An aspartate on a helix, with an isoleucine as its next neighbour, set charge directly beside a greasy surface in this site on a bacterial rubrerythrin family protein. The binder was a nanobody, numbered here sequentially along its chain. All structures and binding outcomes were computed rather than measured, and may be mistaken.

Target: MDKDFTLLMEESTNLELNVADLYLLFNSLFPEDSNFWWELALEEKSHAALIRSGKDFFEPKNQFPHDLLADSLQTLKDINSKLNLLIKKYKDTSPSREEAFNIAFKLENSASELHYQNFMSKETSSRIDNIFKQLNKDDKDHAMRICSYMENHGIPLQSKNG

Starting nanobody: QVQLQESGGGLVQAGGSLRLSCAASEHTYSFGVLGWFRQAPGKEREFVAAILVLFDITYYADSVKGRFTISRDNAKRTQYLQMSSLKPEDTAVYYCAASRSFHVGKRPSGYDYWGQGTQVTVSS

Predicted starting complex, target first:
């Protein structure tokens, strides 16, 4: 039980680190947007550190239902696997500027709901709850900053048009 | 307010193929997960397939893996279930489902929106 929750927090940490790696790649690929990507990458690394700090203070009194925990862990593993493949692809064949911003917007929207659904509706300690409330809030802030930046630079948001 | 509507069901011979469509009132990017379930007479609704929209990661029940394919077309606001090598045990009412959540649930409780169902009958 506690081992499985630890694995879920490790995969959540991996998600934040993989997103940071993607944003560092965009920082190197798009000089015109380099400060924007650099700031997001540093914030994603801070999220990984925050999750790691919460893992050190884990209290074993909180447990997930077995089936829900297994589904959540597998979903995170699948996302992280796909994200690693995407990073490798983009190192070989650079995305367009529009593709980069749209994938980042989708990632931040998905991550905010993922953190909320993984941890906020569970009986966890208040420290763990506060960590994932903060992550959910910060991911929503990232989605808004990406969207605003795209509007200010004439980059189309593809979620509306398909 | 989200509306889902299945189409494409019907009678088909064993070994045949059928494509189910599910039209939505919103673009498929509005959802985290899209899914298909089925219910045979006297049985509980069971998982068939799901697609996680972010990376189009697909999941299948063991009983249909290799024979069924889930896909989506965001511009048409539609998800699809392509069924091939159909067997009599595939006979059921098929339901499309959607959730705004990111978790791929293999249980009906993981989905917020449902279609009304379409009958698929596979004769010997």
């Amino acid at each position: 039980m506690d081992k499985d929750f630890t694995l879920l927090m490790e995969e959540s940490t991996n998600l934040e680190l993989n997103v940071a790696d993607l944003y560092l790649l965009f920082n190197s690929l798009f000089p015109e947007d380099s400060n924007f990507w650099w700031e997001l990458a540093l914030e994603e690394k801070s999220h990984a550190a925050l999750i790691r700090s919460g893992k050190d203070f884990f209290e074993p009194k909180n447990q997930f239902p077995h089936d829900l925990l297994a589904d959540s862990l597998q979903t995170l593993k699948d996302i992280n696997s796909k994200l690693n493949l995407l990073i490798k692809k983009y190192k070989d064949t650079s995305p367009s500027r529009e593709e980069a911003f749209n994938i980042a917007f989708k990632l931040e929207n998905s991550a905010s709901e993922l953190h909320y659904q993984n941890f906020m509706s569970k009986e966890t300690s208040s420290r763990i709850d506060n960590i994932f409330k903060q992550l959910n809030k910060d991911d929503k802030d990232h989605a808004m900053r990406i969207c605003s930046y795209m509007e200010n630079h004439g980059i189309p948001l593809q979620s509306k048009n398909g | 307010q989200v509306q889902l509507q299945e189409s494409g069901g019907g009678l088909v011979q064993a070994g045949g193929s059928l494509r189910l469509s599910c039209a939505a009132s919103e673009h498929t990017y509005s959802f985290g997960v899209l899914g298909w379930f089925r219910q045979a007479p006297g049985k509980e609704r069971e998982f068939v397939a799901a697609i996680l929209v972010l990376f189009d990661i697909t999941y299948y029940a063991d009983s249909v893996k290799g024979r069924f394919t889930i896909s989506r077309d965001n511009a048409k606001r539609t998800q699809y279930l392509q069924m091939s090598s159909l067997k009599p045990e595939d006979t059921a009412v098929y339901y499309c489902a959607a959730s705004r959540s990111f978790h791929v649930g293999k249980r009906p409780s993981g989905y917020d929106y449902w279609g009304q169902g379409t009958q698929v009958t596979v004769s010997s």

That aspartate was the target's D78, hydrogen-bonded by Y59 of the binder's CDR2 loop. The same loop's L52, L54 and F55 lay against target I79, K82, L86, K106 and L107. CDR3 reached target D67, S72, S110, L114, Q117 and N118, while CDR1 met the target's terminal loop. Each round made swaps in the incumbent, the best binder so far.

## Round 1

Within the binder, L54→I and Y59→M were predicted to decrease affinity. I54 still lay against target K106 and L107, but methionine lost the hydrogen bond to D78 and only grazed T75. The binder shifted, suggesting that the tyrosine had helped position it.

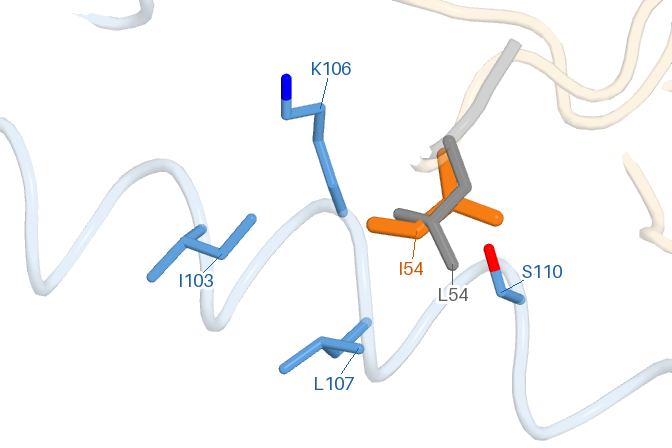
L54→I near target I103, K106, L107 and S110, with the old side chain gray, the new orange and target residues blue. These views use one predicted model apiece and draw its polar contacts as dashes; only those that persist from model to model count as bonds in the text.

## Round 2

The binder with Y59→R and CDR3's G105→N was expected to bind far less avidly than the incumbent. No reliable pose emerged. Arginine could in principle pair with target D78, but it lacks tyrosine's rigid ring, and replacing glycine may have strained the loop.

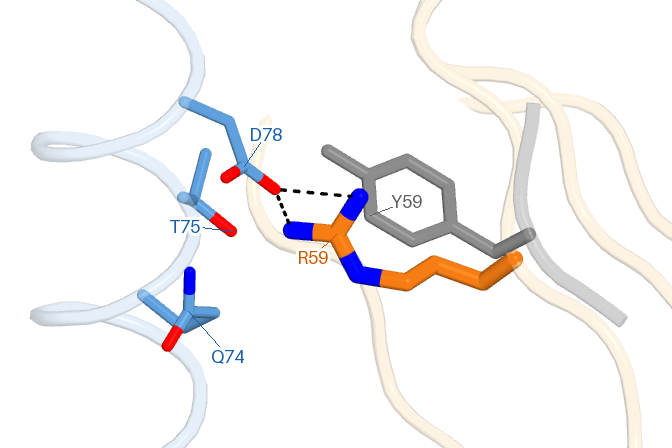
Y59→R near target Q74, T75 and D78.

## Round 3

L54→I and CDR3's V104→N appeared to leave predicted binding about unchanged, and neither was kept. I54 preserved leucine's contacts, and N104 settled against target D71, which valine had only brushed. Isoleucine thus seemed tolerable, pointing to Y59→M as the likelier culprit in round 1.

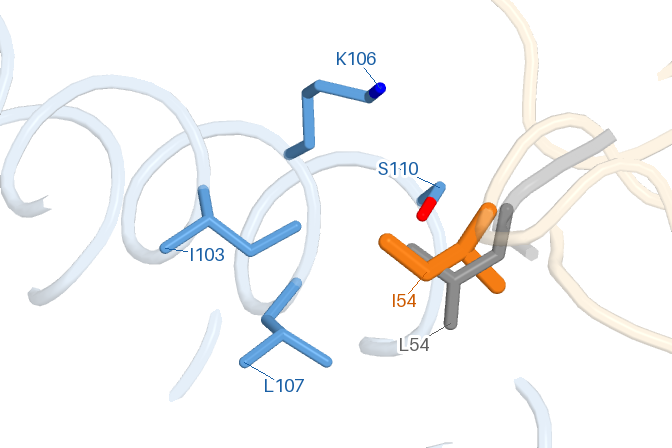
L54→I beside target I103, K106, L107 and S110.

## Round 4

Together, L52→I and F55→M decreased the computed affinity. Binder residue 52 moved from target I79 to T75, while M55 kept K82 and L86 but lost L107, and the pose shifted. Despite a new backbone hydrogen bond to K82, flexible methionine probably bridged the two target helices less well than a broad ring.

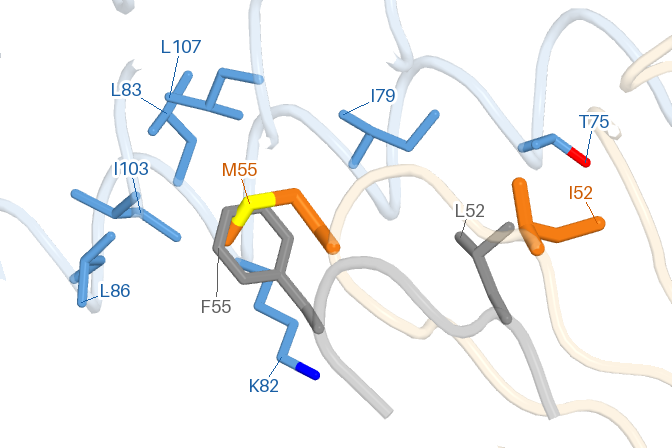
F55→M and L52→I among target T75, I79, K82, L83, L86 and L107.

## Round 5

With Y59→G and CDR3's S101→N, the binder was expected to bind much more weakly. It could not be placed with confidence. Serine had hardly touched target Q117, whereas glycine removed the whole side chain that met D78, plausibly the greater loss.

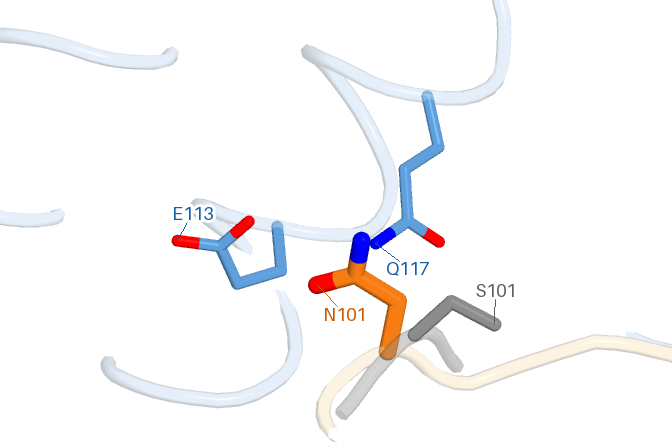
S101→N laid onto the earlier pose, near target E113 and Q117.

## Round 6

L54→V and CDR3's H103→K appeared to impair modelled binding. Valine traded target K106 for I79 and S110, keeping L107. Lysine lost histidine's hydrogen bonds to target S72 and N118 and merely skimmed that surface, perhaps too flexible and charged to settle there.

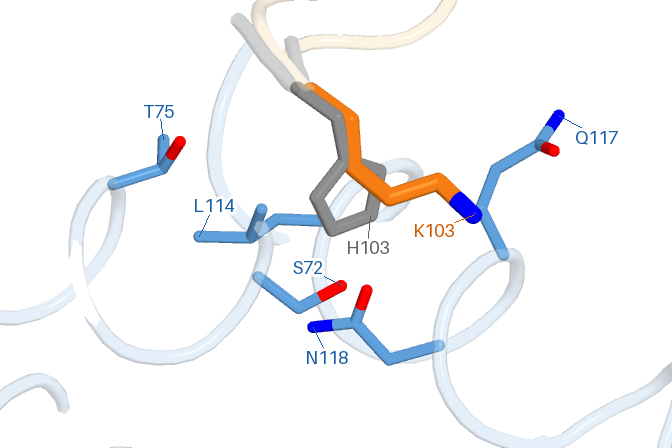
H103→K near target S72, T75, L114, Q117 and N118.

## Round 7

Within CDR3, K106→R and R107→Q lowered the predicted affinity. Binder residue 106 only grazed target D71 either way. Neutral glutamine, however, gave up the salt bridge to D67 and found no steady partner, suggesting that this acidic edge favored a positive charge.

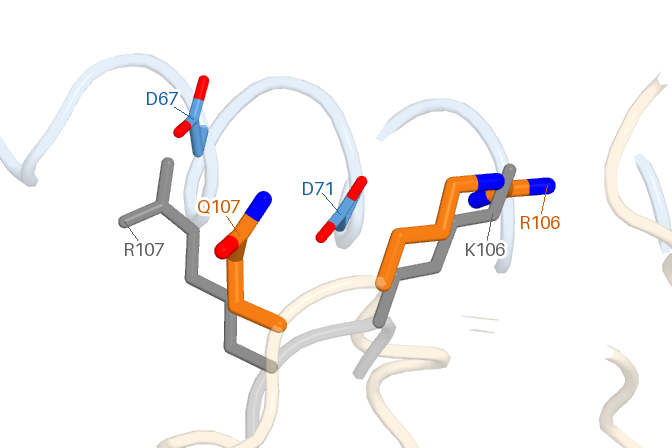
R107→Q and K106→R near target D67 and D71.

## Round 8

The binder carrying F55→D and S101→L was predicted to bind far less avidly. Its pose was unresolved. Phenylalanine had covered target L86, L107 and K82, and burying a carboxylate against leucines is generally costly, although L101 may also have contributed.

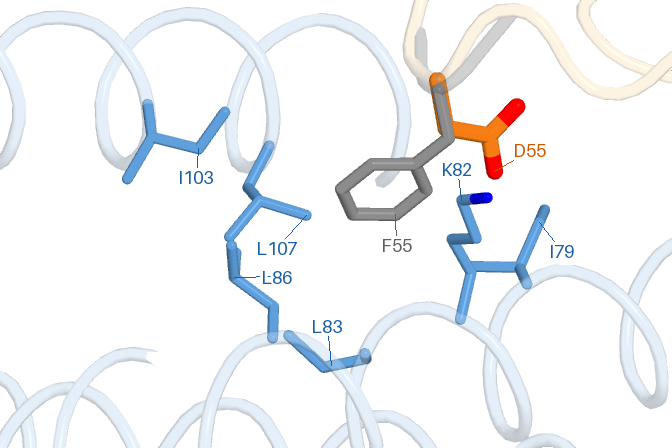
F55→D laid onto the earlier pose, near target I79, K82, L83, L86 and L107.

## Round 9

L52→I and Y59→F appeared to impair predicted binding severely. No dependable pose was found. Phenylalanine kept the ring but lacked the hydroxyl for target D78. Since I52 had also featured in the weaker design of round 4, either swap could have been responsible.

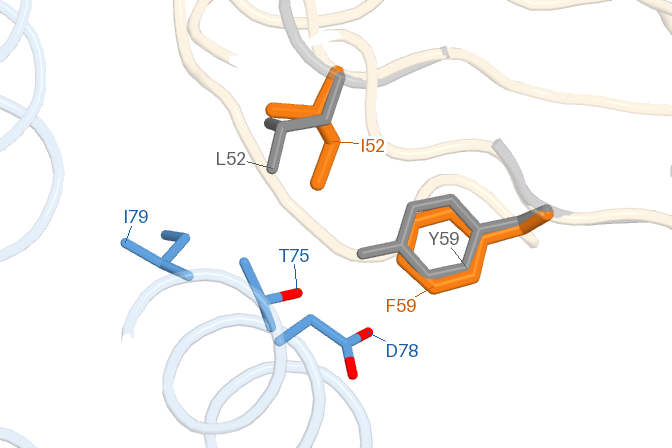
Y59→F and L52→I laid onto the earlier pose, near target T75, D78 and I79.

## Round 10

CDR1's Y29→N, together with L54→M, hardly altered the computed affinity, and the incumbent stayed. Asparagine lost target G162 and barely reached S159. Methionine exchanged K106 for I79 and S110 while holding L107, so this spot seemed to accept more than one aliphatic shape.

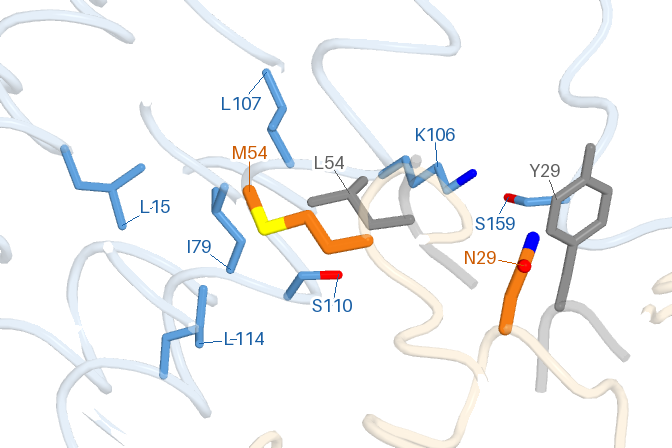
L54→M and Y29→N with target I79, K106, L107, S110 and S159.

## Round 11

The binder with Y29→Q and H103→F was expected to bind more avidly, and became the incumbent. Q29 retained target S159, while F103 lost histidine's hydrogen bonds and only brushed D71 and T75. Those contacts did not explain the gain. It may have arisen nearby, as binder H27 met target N161, L52 reached T75, and V104's backbone hydrogen-bonded to D71.

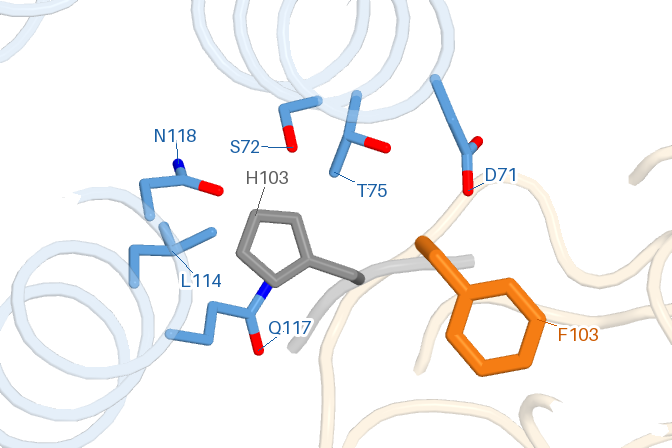
H103→F near target D71, S72, T75, L114, Q117 and N118.

## Round 12

CDR2's V53→Y and Y59→W appeared to weaken modelled binding greatly. Y53 leaned on target K106, and W59 touched T75 while still hydrogen-bonding to D78. Yet binder L52 lost T75, F102 lost E113, and V104 lost its bond to D71. The added bulk may have disturbed the wider fit.

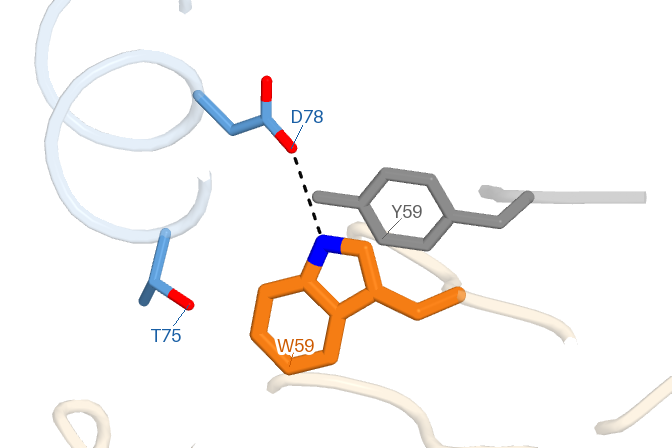
Y59→W beside target T75 and D78.

## Round 13

Within the binder, L54→E and CDR3's F102→T sharply decreased predicted affinity. The pose became uncertain. In the incumbent, L54 had covered target I79, K106, L107 and S110, and F102 had covered S110, E113 and L114. A charge and a small polar group were probably poor substitutes for that hydrophobic packing.

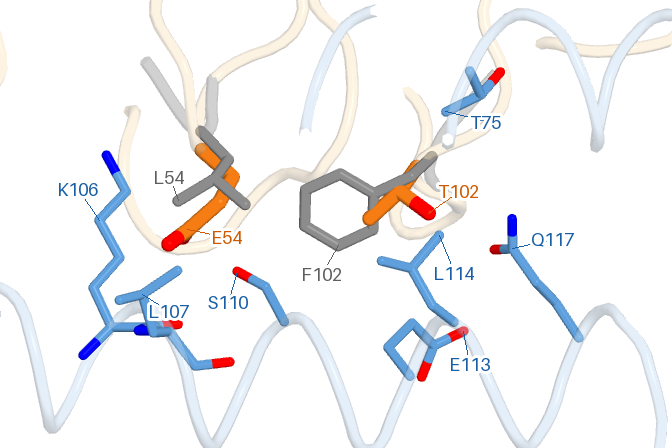
F102→T and L54→E laid onto the earlier pose, near target K106, L107, S110, E113, L114 and Q117.

## Round 14

With CDR1's H27→Y and S101→L, the binder was expected to bind far more weakly. No convincing pose remained. Histidine had hydrogen-bonded to the backbone of target K160, and serine had sat lightly by E113 and Q117. Every enlargement of residue 101 had accompanied a steep predicted drop, hinting at limited room, though none was tested alone.

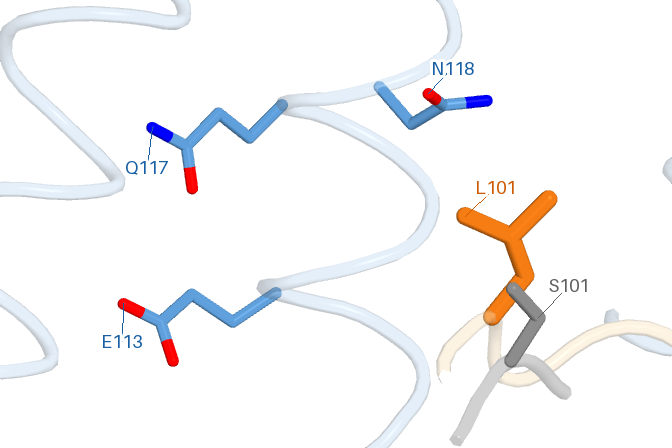
S101→L near target E113, Q117 and N118.

## Round 15

F103→I and G105→S appeared to improve predicted binding, and both were carried forward. Where phenylalanine had made only glancing contact, the binder's isoleucine nestled against target L68, D71, S72 and Q117. S105 just brushed D71. The compact, branched side chain probably fitted better, though serine's share could not be separated.

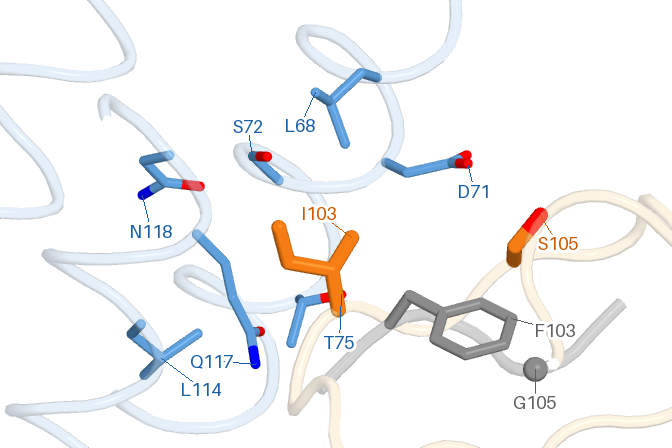
F103→I and G105→S among target L68, D71, S72, T75, L114, Q117 and N118.

## Round 16

Making L54→Y and S105→G reduced the computed affinity. Tyrosine kept target S110 but lost I79, K106 and L107, suggesting that its ring did not fit leucine's place. Binder residue 105 grazed D71 as before, although glycine may have loosened the loop.

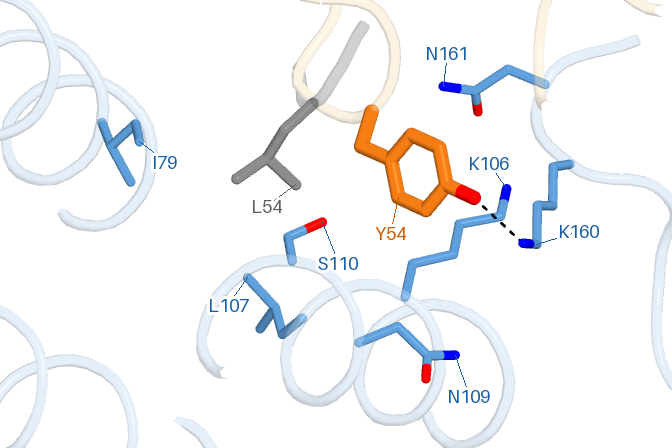
L54→Y near target I79, K106, L107 and S110.

## Round 17

The binder with F55→P and I103→S was predicted to bind much less avidly. It yielded no trustworthy pose. Proline removed the ring covering target K82, L83, L86 and L107, and serine shortened the side chain filling the space by L68. Both losses plausibly mattered.

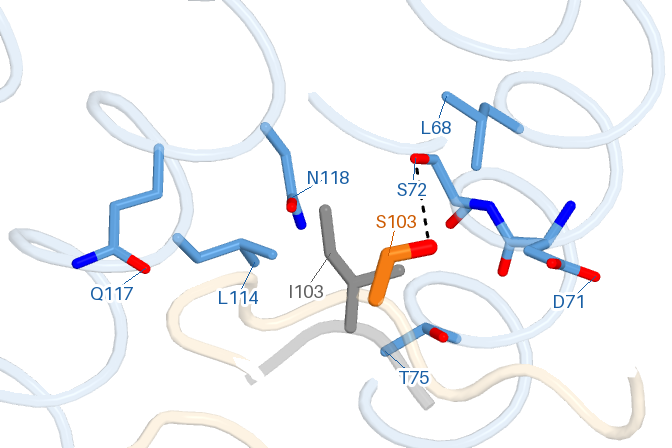
I103→S near target L68, D71, S72, T75, L114, Q117 and N118.

## What the target wanted

The best design came from round 15. It differed from the start by Y29→Q, H103→I and G105→S, and was predicted to bind far better, with a confidently modelled interface.

Final nanobody: QVQLQESGGGLVQAGGSLRLSCAASEHTQSFGVLGWFRQAPGKEREFVAAILVLFDITYYADSVKGRFTISRDNAKRTQYLQMSSLKPEDTAVYYCAASRSFIVSKRPSGYDYWGQGTQVTVSS

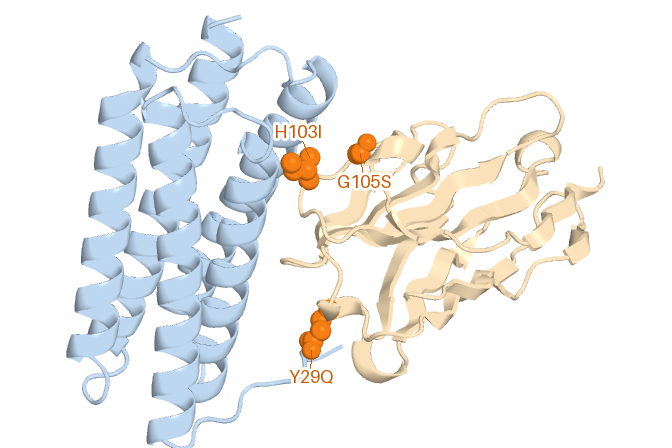
The final complex, with the target pale blue, the binder pale orange and side chains differing from the start as orange spheres.

The predictions favored a hydrophobic CDR2 across the target's helices: L52 on I79, a leucine-sized aliphatic residue at 54 on L107, and F55 over K82, L83 and L86. They also favored Y59 against target D78. Every design replacing it fared worse, even one that kept a hydrogen bond.

In CDR3, they favored a small residue at 101, F102 on target L114, a compact hydrophobe at 103 beside L68, and R107 against the acidic D67 and D71. CDR1 seemed more forgiving at 29, where glutamine ended up bonded to the backbone of target S159.

Because swaps came in pairs, these preferences remained inferences. The predictions argued against acids in the hydrophobic patch, extra bulk at binder positions 53, 54, 59 and 101, stripping the large nonpolar side chains from 55, 102 and 103, and removing the positive charge at 107.